The target is a bacterial protein of the PAP2 phosphatase family. The site is a largely hydrophobic stretch of helices beside a polar pocket lined with basic residues and histidines, and the binder is a 70-residue miniprotein with two helices.

Target sequence: MWYSTPSREEKVARLFSDGLGPVVAGSLGYLALSGKDGRDAAFDGAKALVVQGVVVTGIKKLIPIRRPYPNDYKFGTFPSGHTSTAFTMAGILGAAKPGAKTPAYVVASLVGWSRVKVRAHRWQDVAAGAVVGIVVANQFKPEKEVRGPFARLNLRF

Starting binder: GFDLDDPEDRRFLRALDLTTQLLHVQFILDDFDFEDAPGAESPEEAEAIYDAYVAELLDLAPQTTAVDAQ

In silico complex, binder last:
């Protein structure tokens, strides 16, 4: 009963959902290799990712809201952990690299969309995950921009 | 890069590794069918693994009450 033949949209959605882990690891690694300020930003990002994970996992356990179609009720659908992770990373990366801010949030939004499209979450799960990620990232975001290999592109906001 | 003789670099790399493992368990829980996931055999086991990773990360970094940030 799952989508019997994935549409083009479903294939794209799976890419964003399945690609999130590697993209987060790559983003942290990129920051970590970008000098002292980059290492500080990567560490801020790691702390934020831990905190959002604790928040999301705790809510899922304490408030087990049913998924759009029930296949496992032991852990709830609310809030979306993929979405929270994506928005946390986007907030950290966007503060560290302001030129990446808009693309990072676009990608995070597509991750959220992908969770609804593959029917893992409802829209309120995604919205709550985004809020958690934004709030947590704001608590840990670096104060300084990180200058990296794109120095000739100039920073902008 | 990183210098493995530098304790700050070792602490940083361990924190990244544990963060990656924590996210892996979070995604298993978020994907909803943890009983088919290779990391845990029950909700209690998945939560215990998650809590163990969090605890180890806290031991690597100073807690809000710790003062050994020297």
């Amino acid at each position: 009963m799952w989508y019997s033949t994935p549409s083009r949209e479903e294939k794209v959605a799976r890419l964003f959902s399945d690609g999130l882990g590697p993209v987060v690891a790559g983003s942290l690694g990129y920051l970590a290799l970008s000098g002292k300020d980059g290492r500080d930003a990567a560490f801020d990002g790691a702390k934020a990712l831990v905190v959002q994970g604790v928040v999301v996992t705790g809510i899922k356990k304490l408030i087990p809201i049913r998924r759009p179609y029930p296949n496992d009720y032991k852990f709830g659908t609310f809030p979306s952990g993929h979405t929270s992770t994506a928005f946390t990373m986007a907030g950290i990366l966007g503060a560290a690299k302001p030129g990446a801010k808009t693309p990072a949030y676009v990608v995070a939004s597509l991750v959220g969309w992908s969770r609804v499209k593959v029917r893992a979450h409802r829209w309120q799960d995604v919205a709550a995950g985004a809020v958690v990620g934004i709030v947590v990232a704001n608590q840990f975001k670096p104060e300084k921009e990180v200058r990296g290999p794109f120095a000739r592109l100039n920073l902008r906001f | 890069g990183f210098d493995l003789d530098d304790p700050e670099d070792r602490r940083f790399l361990r924190a990244l590794d544990l963060t990656t493992q924590l996210l892996h368990v979070q995604f298993i829980l978020d994907d909803f069918d943890f009983e088919d996931a290779p990391g845990a055999e029950s909700p209690e086991e998945a939560e215990a693994i998650y809590d163990a990773y969090v605890a180890e990360l806290l031991d690597l970094a100073p807690q809000t009450t710790a003062v050994d940030a020297q």

At the outset, the binder's first helix runs from target Arg39 and Phe43 to the pocket around Lys60, His82, Arg115 and His121. All structures here are predictions, and every effect on binding is inferred from them, not measured. Each trial is built on, and compared with, the best design so far, which we call the reference.

## Trial 1: E35D and D36N

We begin in a binder loop, where neither Glu35 nor Asp36 holds a steady contact with the target. The variant ranks about level with the reference, which stays. The new residues make no lasting contact either, probably why these conservative substitutions matter so little.

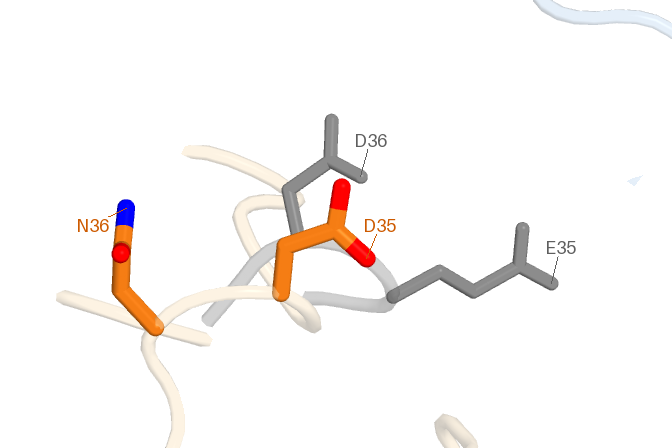
E35D and D36N, with no target residue close enough to draw; in close-ups, old side chains are gray, new ones orange and target residues blue. Here and below, any dashes link polar atoms that lie close in one sampled model; the description keeps to bonds found in a majority of the models.

## Trial 2: L16K and Q26F

Binder Leu16 only grazes target Ala46, while binder Gln26 hydrogen-bonds to target Gln52 and Thr85. The pair is predicted to bind worse, and no reliable pose emerges. Phenylalanine cannot make those hydrogen bonds, and lysine brings charge to a nonpolar surface, so either could be responsible.

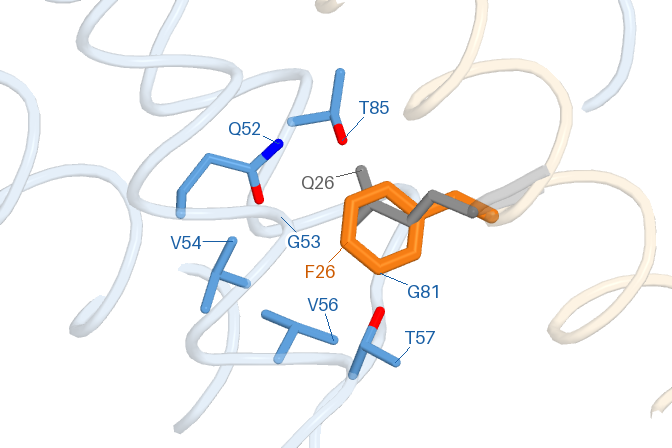
Q26F among target Gln52, Val56, Gly81 and Thr85.

## Trial 3: Q26Y and D31E

We change binder Gln26 again, along with Asp31, which forms a salt bridge with target Arg115. This variant ranks lower, and its placement is uncertain. Both aromatic replacements for Gln26 suggest that a ring fits poorly here, though neither is tested alone.

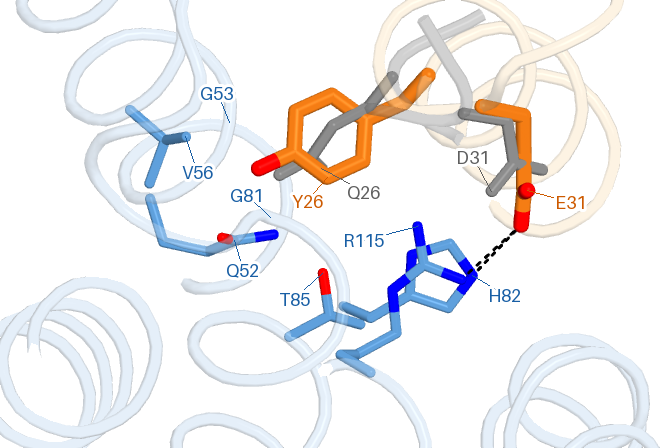
Q26Y and D31E near target Gln52, His82, Thr85 and Arg115.

## Trial 4: P43Y and D68L

In the binder's second helix, Pro43 brushes target Lys74 and Phe75, and Asp68 has no steady partner. These substitutions are expected to enhance affinity, and both enter the reference. Tyr43 merely skims target Lys60 and Leu68 makes no consistent contact, so the contacts do not explain the gain.

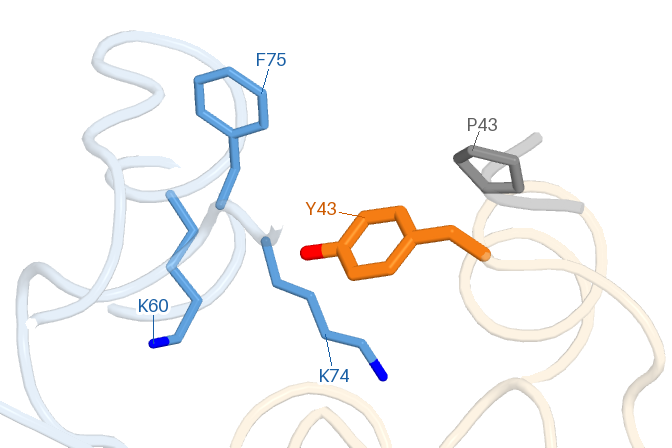
P43Y beside target Lys60, Lys74 and Phe75.

## Trial 5: D30N, F32Y and T64L

Binder Asp30 sits in the pocket, forming salt bridges with target Lys60 and Arg115 and hydrogen bonds with Gly81, His82 and His121. Binder Phe32 lightly touches target Arg67, Lys74 and Phe75, while Thr64 has no steady contact.

The ranking is essentially unchanged, and the reference stays. The pose shifts, with Asn30 losing the salt bridges but still hydrogen-bonding to target His82, and Leu64 meeting target Val50. New packing may offset the lost charge.

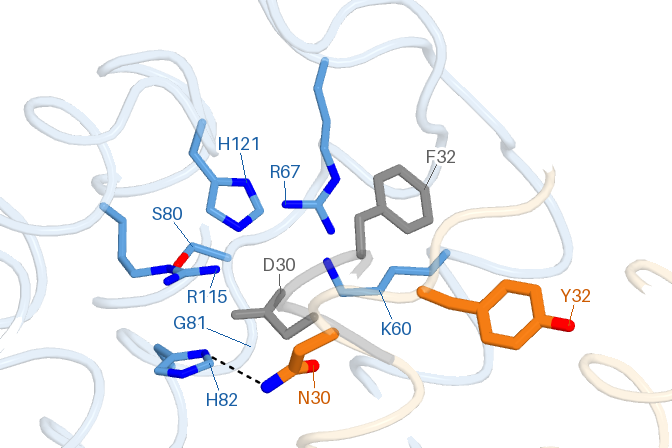
D30N and F32Y with target Lys60, Arg67, His82, Arg115 and His121.

## Trial 6: F2K, F12Y and F27A

Here three binder phenylalanines change. Phe2 rests on target Ala32, Leu33 and Arg39, Phe12 on Ala32, Arg39 and Phe43, and Phe27 on Leu20, Gly21, His82 and Thr85. The result ranks far lower, without a trustworthy pose. Losing hydrophobic packing at both ends of the interface is a plausible cause, but we cannot divide the blame.

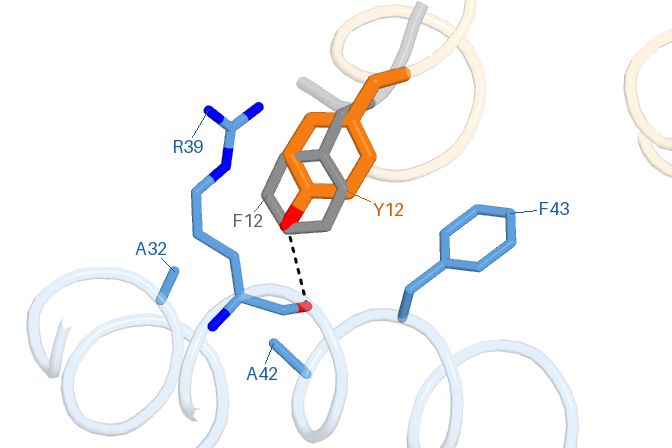
F12Y near target Ala32, Arg39, Ala42 and Phe43.

## Trial 7: F12E and E35D

Binder Phe12 lies against target Ala32, Arg39 and Phe43, and binder Glu35 grazes target Lys74. The variant is predicted to bind better and becomes the reference. Glu12 forms a salt bridge with Arg39 while still touching Phe43, and Asp35 has no steady contact. The new charge pair is a likely contributor, although it is not isolated.

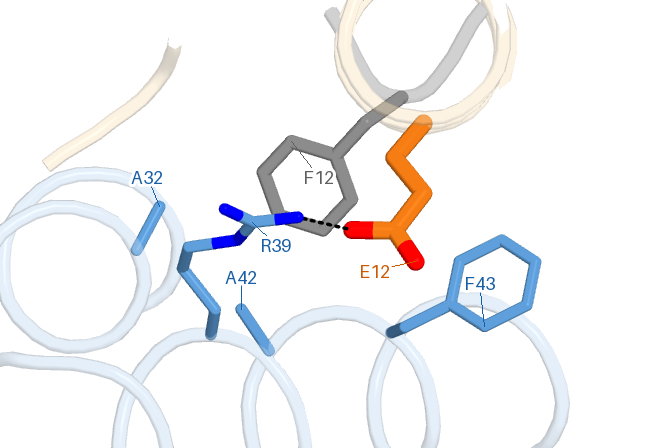
F12E with target Ala32, Arg39, Ala42 and Phe43.

## Trial 8: Y43F and L68W

In this reference, binder Tyr43 leans on target Phe75, and binder Leu68 on target Val51. A large reduction in affinity is expected. The binder's Phe43 now meets target Lys61, Trp68 covers target Val50 and Val51, and binder Tyr50 loses its contacts with target Gly53 and Thr57. The missing hydroxyl or the bulkier ring may unsettle the second helix.

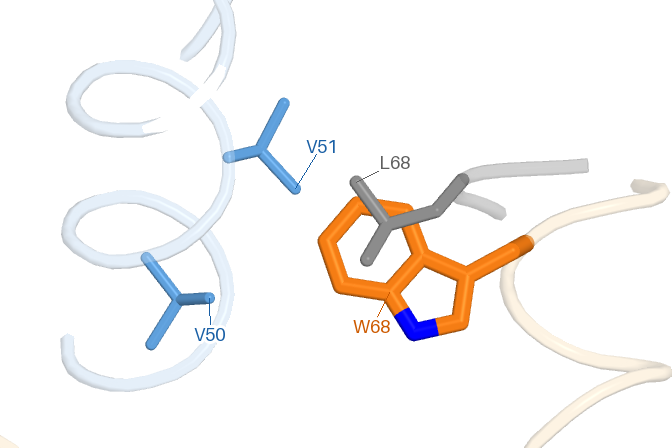
L68W against target Val50 and Val51.

## Trial 9: D30H and Y43V

We replace binder Asp30, with its network in the pocket, and Tyr43, which contacts target Phe75. The design ranks far lower and cannot be placed with confidence. Histidine is larger than aspartate and lacks its negative charge, which may suit a basic pocket poorly, but the valine could also contribute.

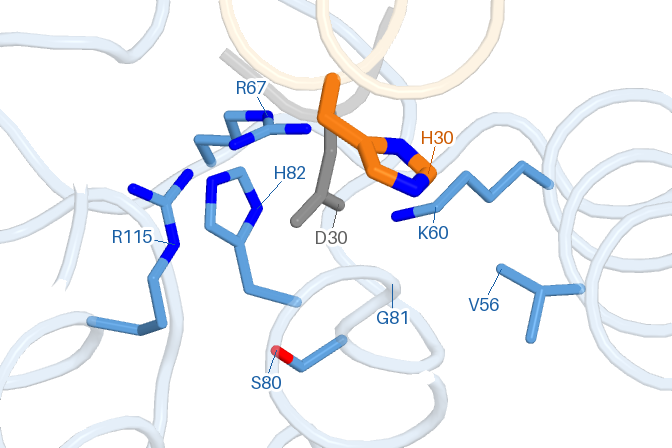
D30H among target Lys60, Arg67, His82 and Arg115.

## Trial 10: E12Q and D30E

Binder Glu12 pairs with target Arg39, and binder Asp30 with target Lys60 and Arg115. These modest changes are predicted to bind worse. Gln12 keeps a hydrogen bond to Arg39 but no salt bridge, and Glu30 retains Lys60 but loses Arg115. Either lost charge pair could account for the decline.

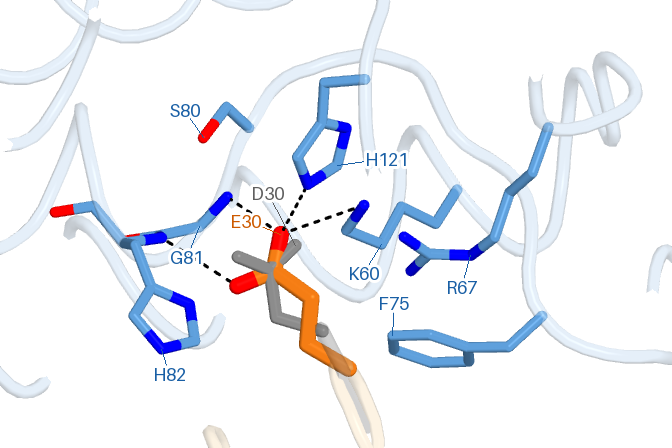
D30E with target Lys60, Phe75, Gly81, His82 and His121.

## Trial 11: F27V and F32M

Binder Phe27 spans target Leu20, Gly21, His82 and Thr85, while binder Phe32 sits against target Lys74 and Phe75. The variant ranks much lower. Val27 reaches only His82, and Met32 just brushes target Arg67 and Phe75. Both replacements are hydrophobic, so the problem is probably the loss of the rings' size and shape.

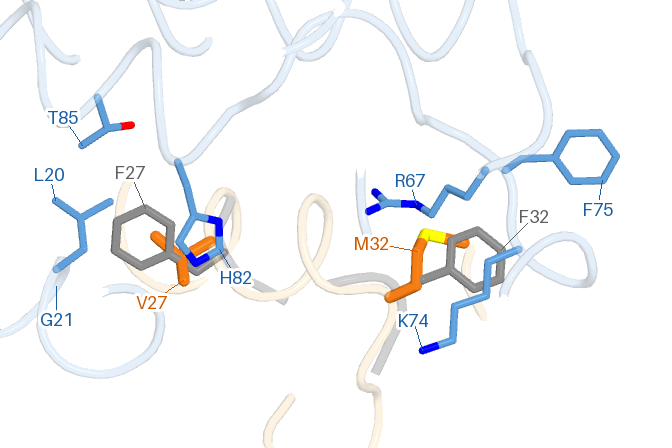
F27V and F32M near target Leu20, Lys74, Phe75, His82 and Thr85.

## Trial 12: Y43V

Now binder Tyr43, resting on target Phe75, changes alone. The substitution is expected to reduce affinity. Val43 still touches Phe75, so the contacts offer no clear reason, though a branched valine is generally less comfortable in a helix. Since trial 9 ranks far lower and has no reliable pose, D30H appears to add a penalty of its own.

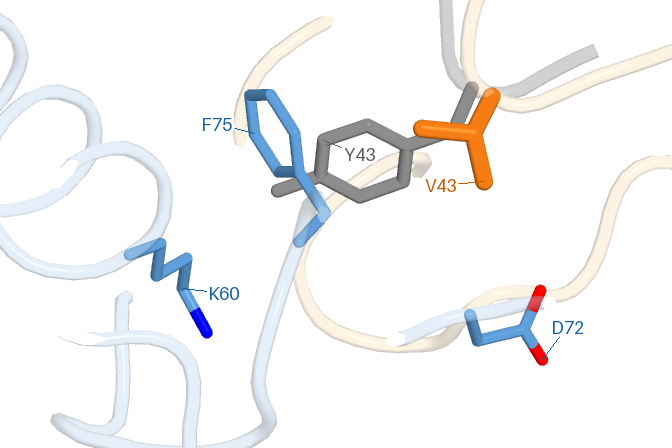
Y43V beside target Lys60, Asp72 and Phe75.

## Trial 13: D9E

Binder Asp9 forms a salt bridge with target Arg39, and glutamate lengthens it by one carbon. This variant is predicted to bind worse. Glu9 hardly reaches Arg39, and binder Glu12 loses its bridge to that arginine too. With the charge unchanged, side-chain geometry is the likely explanation.

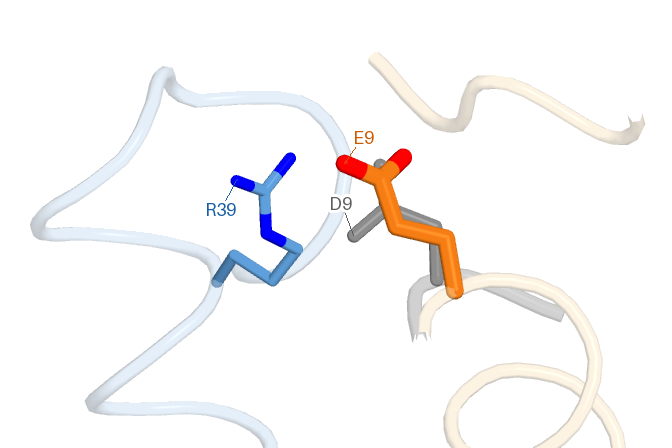
D9E next to target Arg39.

## Trial 14: F2I and D30T

Binder Phe2 lies on target Ala32 and Arg39, and Asp30 occupies the pocket. The pair ranks far lower, with no dependable pose. Neutral asparagine is tolerated at position 30 in trial 5, so lost charge may not be the whole story. Threonine's branched shape or the missing ring at position 2 could also matter.

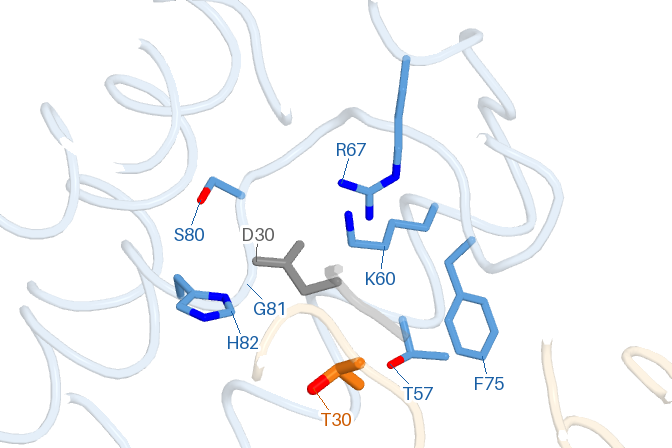
D30T among target Lys60, Arg67, Gly81 and His82.

## Trial 15: T19V

Binder Thr19 nestles against target Ala46 and Leu49, and valine swaps its hydroxyl for a methyl group. This substitution is expected to enhance affinity greatly, and we carry it forward.

Val19 has the same partners, but the pose shifts, bringing binder Leu16 onto target Leu28 and binder Arg11 onto target Phe43. Burying a hydroxyl against nonpolar side chains is costly, and valine probably removes that cost while keeping the shape.

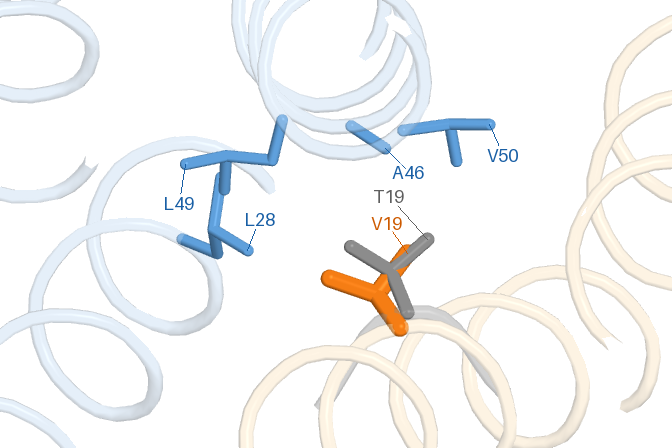
T19V with target Leu28, Ala46, Leu49 and Val50.

## Trial 16: L16F, D31W and E47K

Binder Leu16 now contacts target Leu28, Asp31 pairs with target Arg115, and Glu47 has no steady partner. The variant is predicted to bind far worse, and its pose is unresolved. Two larger rings, a forfeited salt bridge and added positive charge give us several possible causes that we cannot separate.

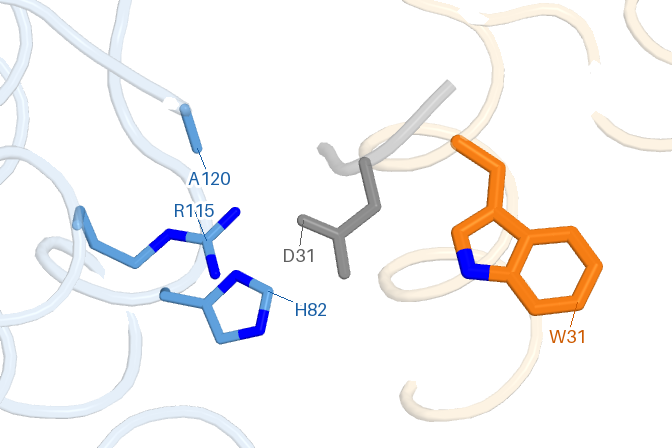
D31W near target His82, Arg115 and Ala120.

## Trial 17: E12F and L58F

Binder Glu12 bridges to target Arg39 and touches Phe43, while binder Leu58 contacts target Val54. The result ranks far lower. In a shifted pose, Phe12 lies on target Ala32, Arg39 and Phe43, but Phe58 only skims target Val50, and binder Val54 and Leu57 each lose a contact. The second helix seems to sit less well.

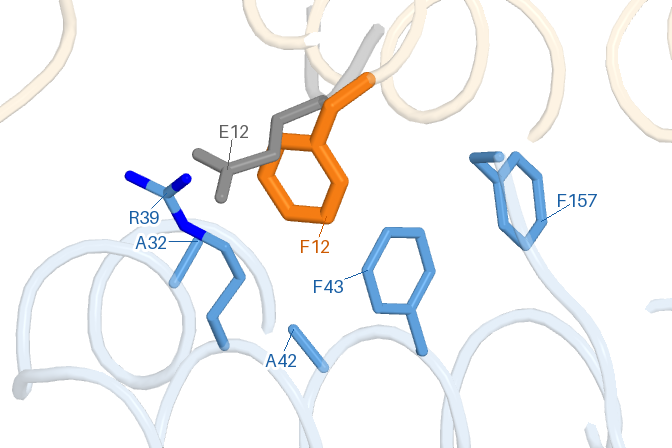
E12F with target Ala32, Arg39, Ala42, Phe43 and Phe157.

## Trial 18: E12F, L58F and T64A

We again replace binder Glu12 and Leu58, this time along with Thr64, which rests on target Val50. The trio is predicted to bind better and becomes the reference. Phe12 settles among target Leu28, Gly29, Ala32, Ala42 and Phe43, Phe58 covers target Val54 and Thr57, and Ala64 only grazes Val50.

T64A is the sole difference from trial 17, so it makes the difference in this combination. The smaller side chain may let the binder seat both rings, though we never see its effect without them.

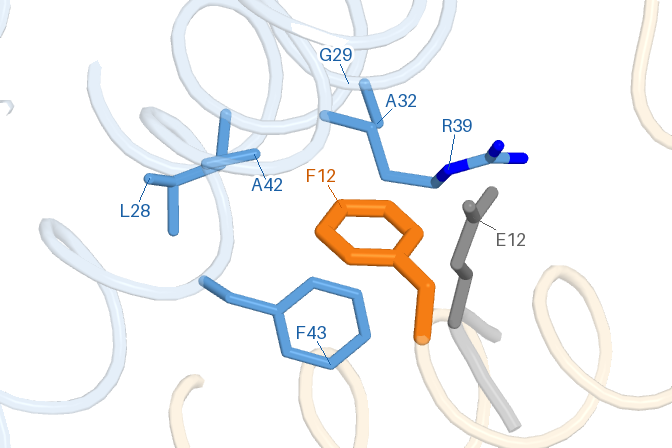
E12F among target Leu28, Gly29, Ala32, Ala42 and Phe43.

## What this target wants

The design from trial 18 is the best overall, ranking far above the start with a confidently predicted interface. It carries T19V, E35D, P43Y, L58F, T64A and D68L, with position 12 back to phenylalanine.

Final binder: GFDLDDPEDRRFLRALDLVTQLLHVQFILDDFDFDDAPGAESYEEAEAIYDAYVAELFDLAPQATAVLAQ

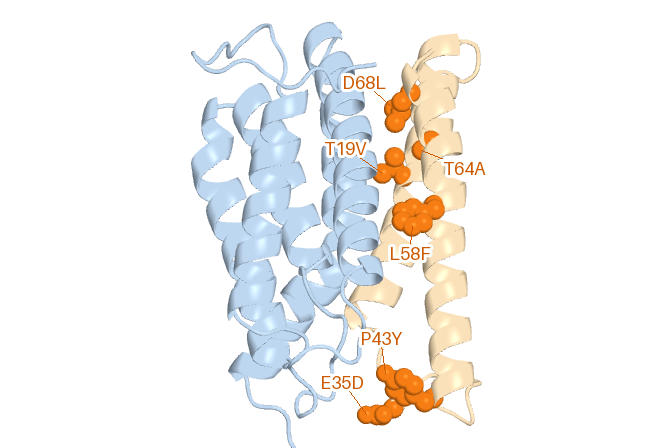
The final complex, with the target pale blue, the binder pale orange and side chains that differ from the start as orange spheres.

The predictions favor a hydrophobic face on the binder's first helix. The clearest evidence is for valine at position 19, against target Ala46 and Leu49. Leu16 and the rings of Phe2, Phe12 and Phe27 extend that face, although position 12 can also use glutamate to pair with target Arg39.

For the polar contacts, they favor a short acid at binder position 9 for target Arg39. They also support keeping Gln26 for target Gln52 and Thr85, and Asp30 and Asp31 at the basic pocket, though these are only tested in combinations and Asn30 is tolerated in one.

On the binder's second helix, the preferred set is Tyr43, Phe58 with a small Ala64, and Leu68, which ends up against target Phe43, Ala46 and Lys47.

The predictions argue against a hydroxyl at binder position 19, a longer acid at 9 and valine at 43. Less certainly, they disfavor rings at 26, histidine or threonine at 30 and smaller residues at 27. Finally, avoid judging a large side chain apart from its context, since the same two phenylalanines rank very differently with threonine or alanine at position 64.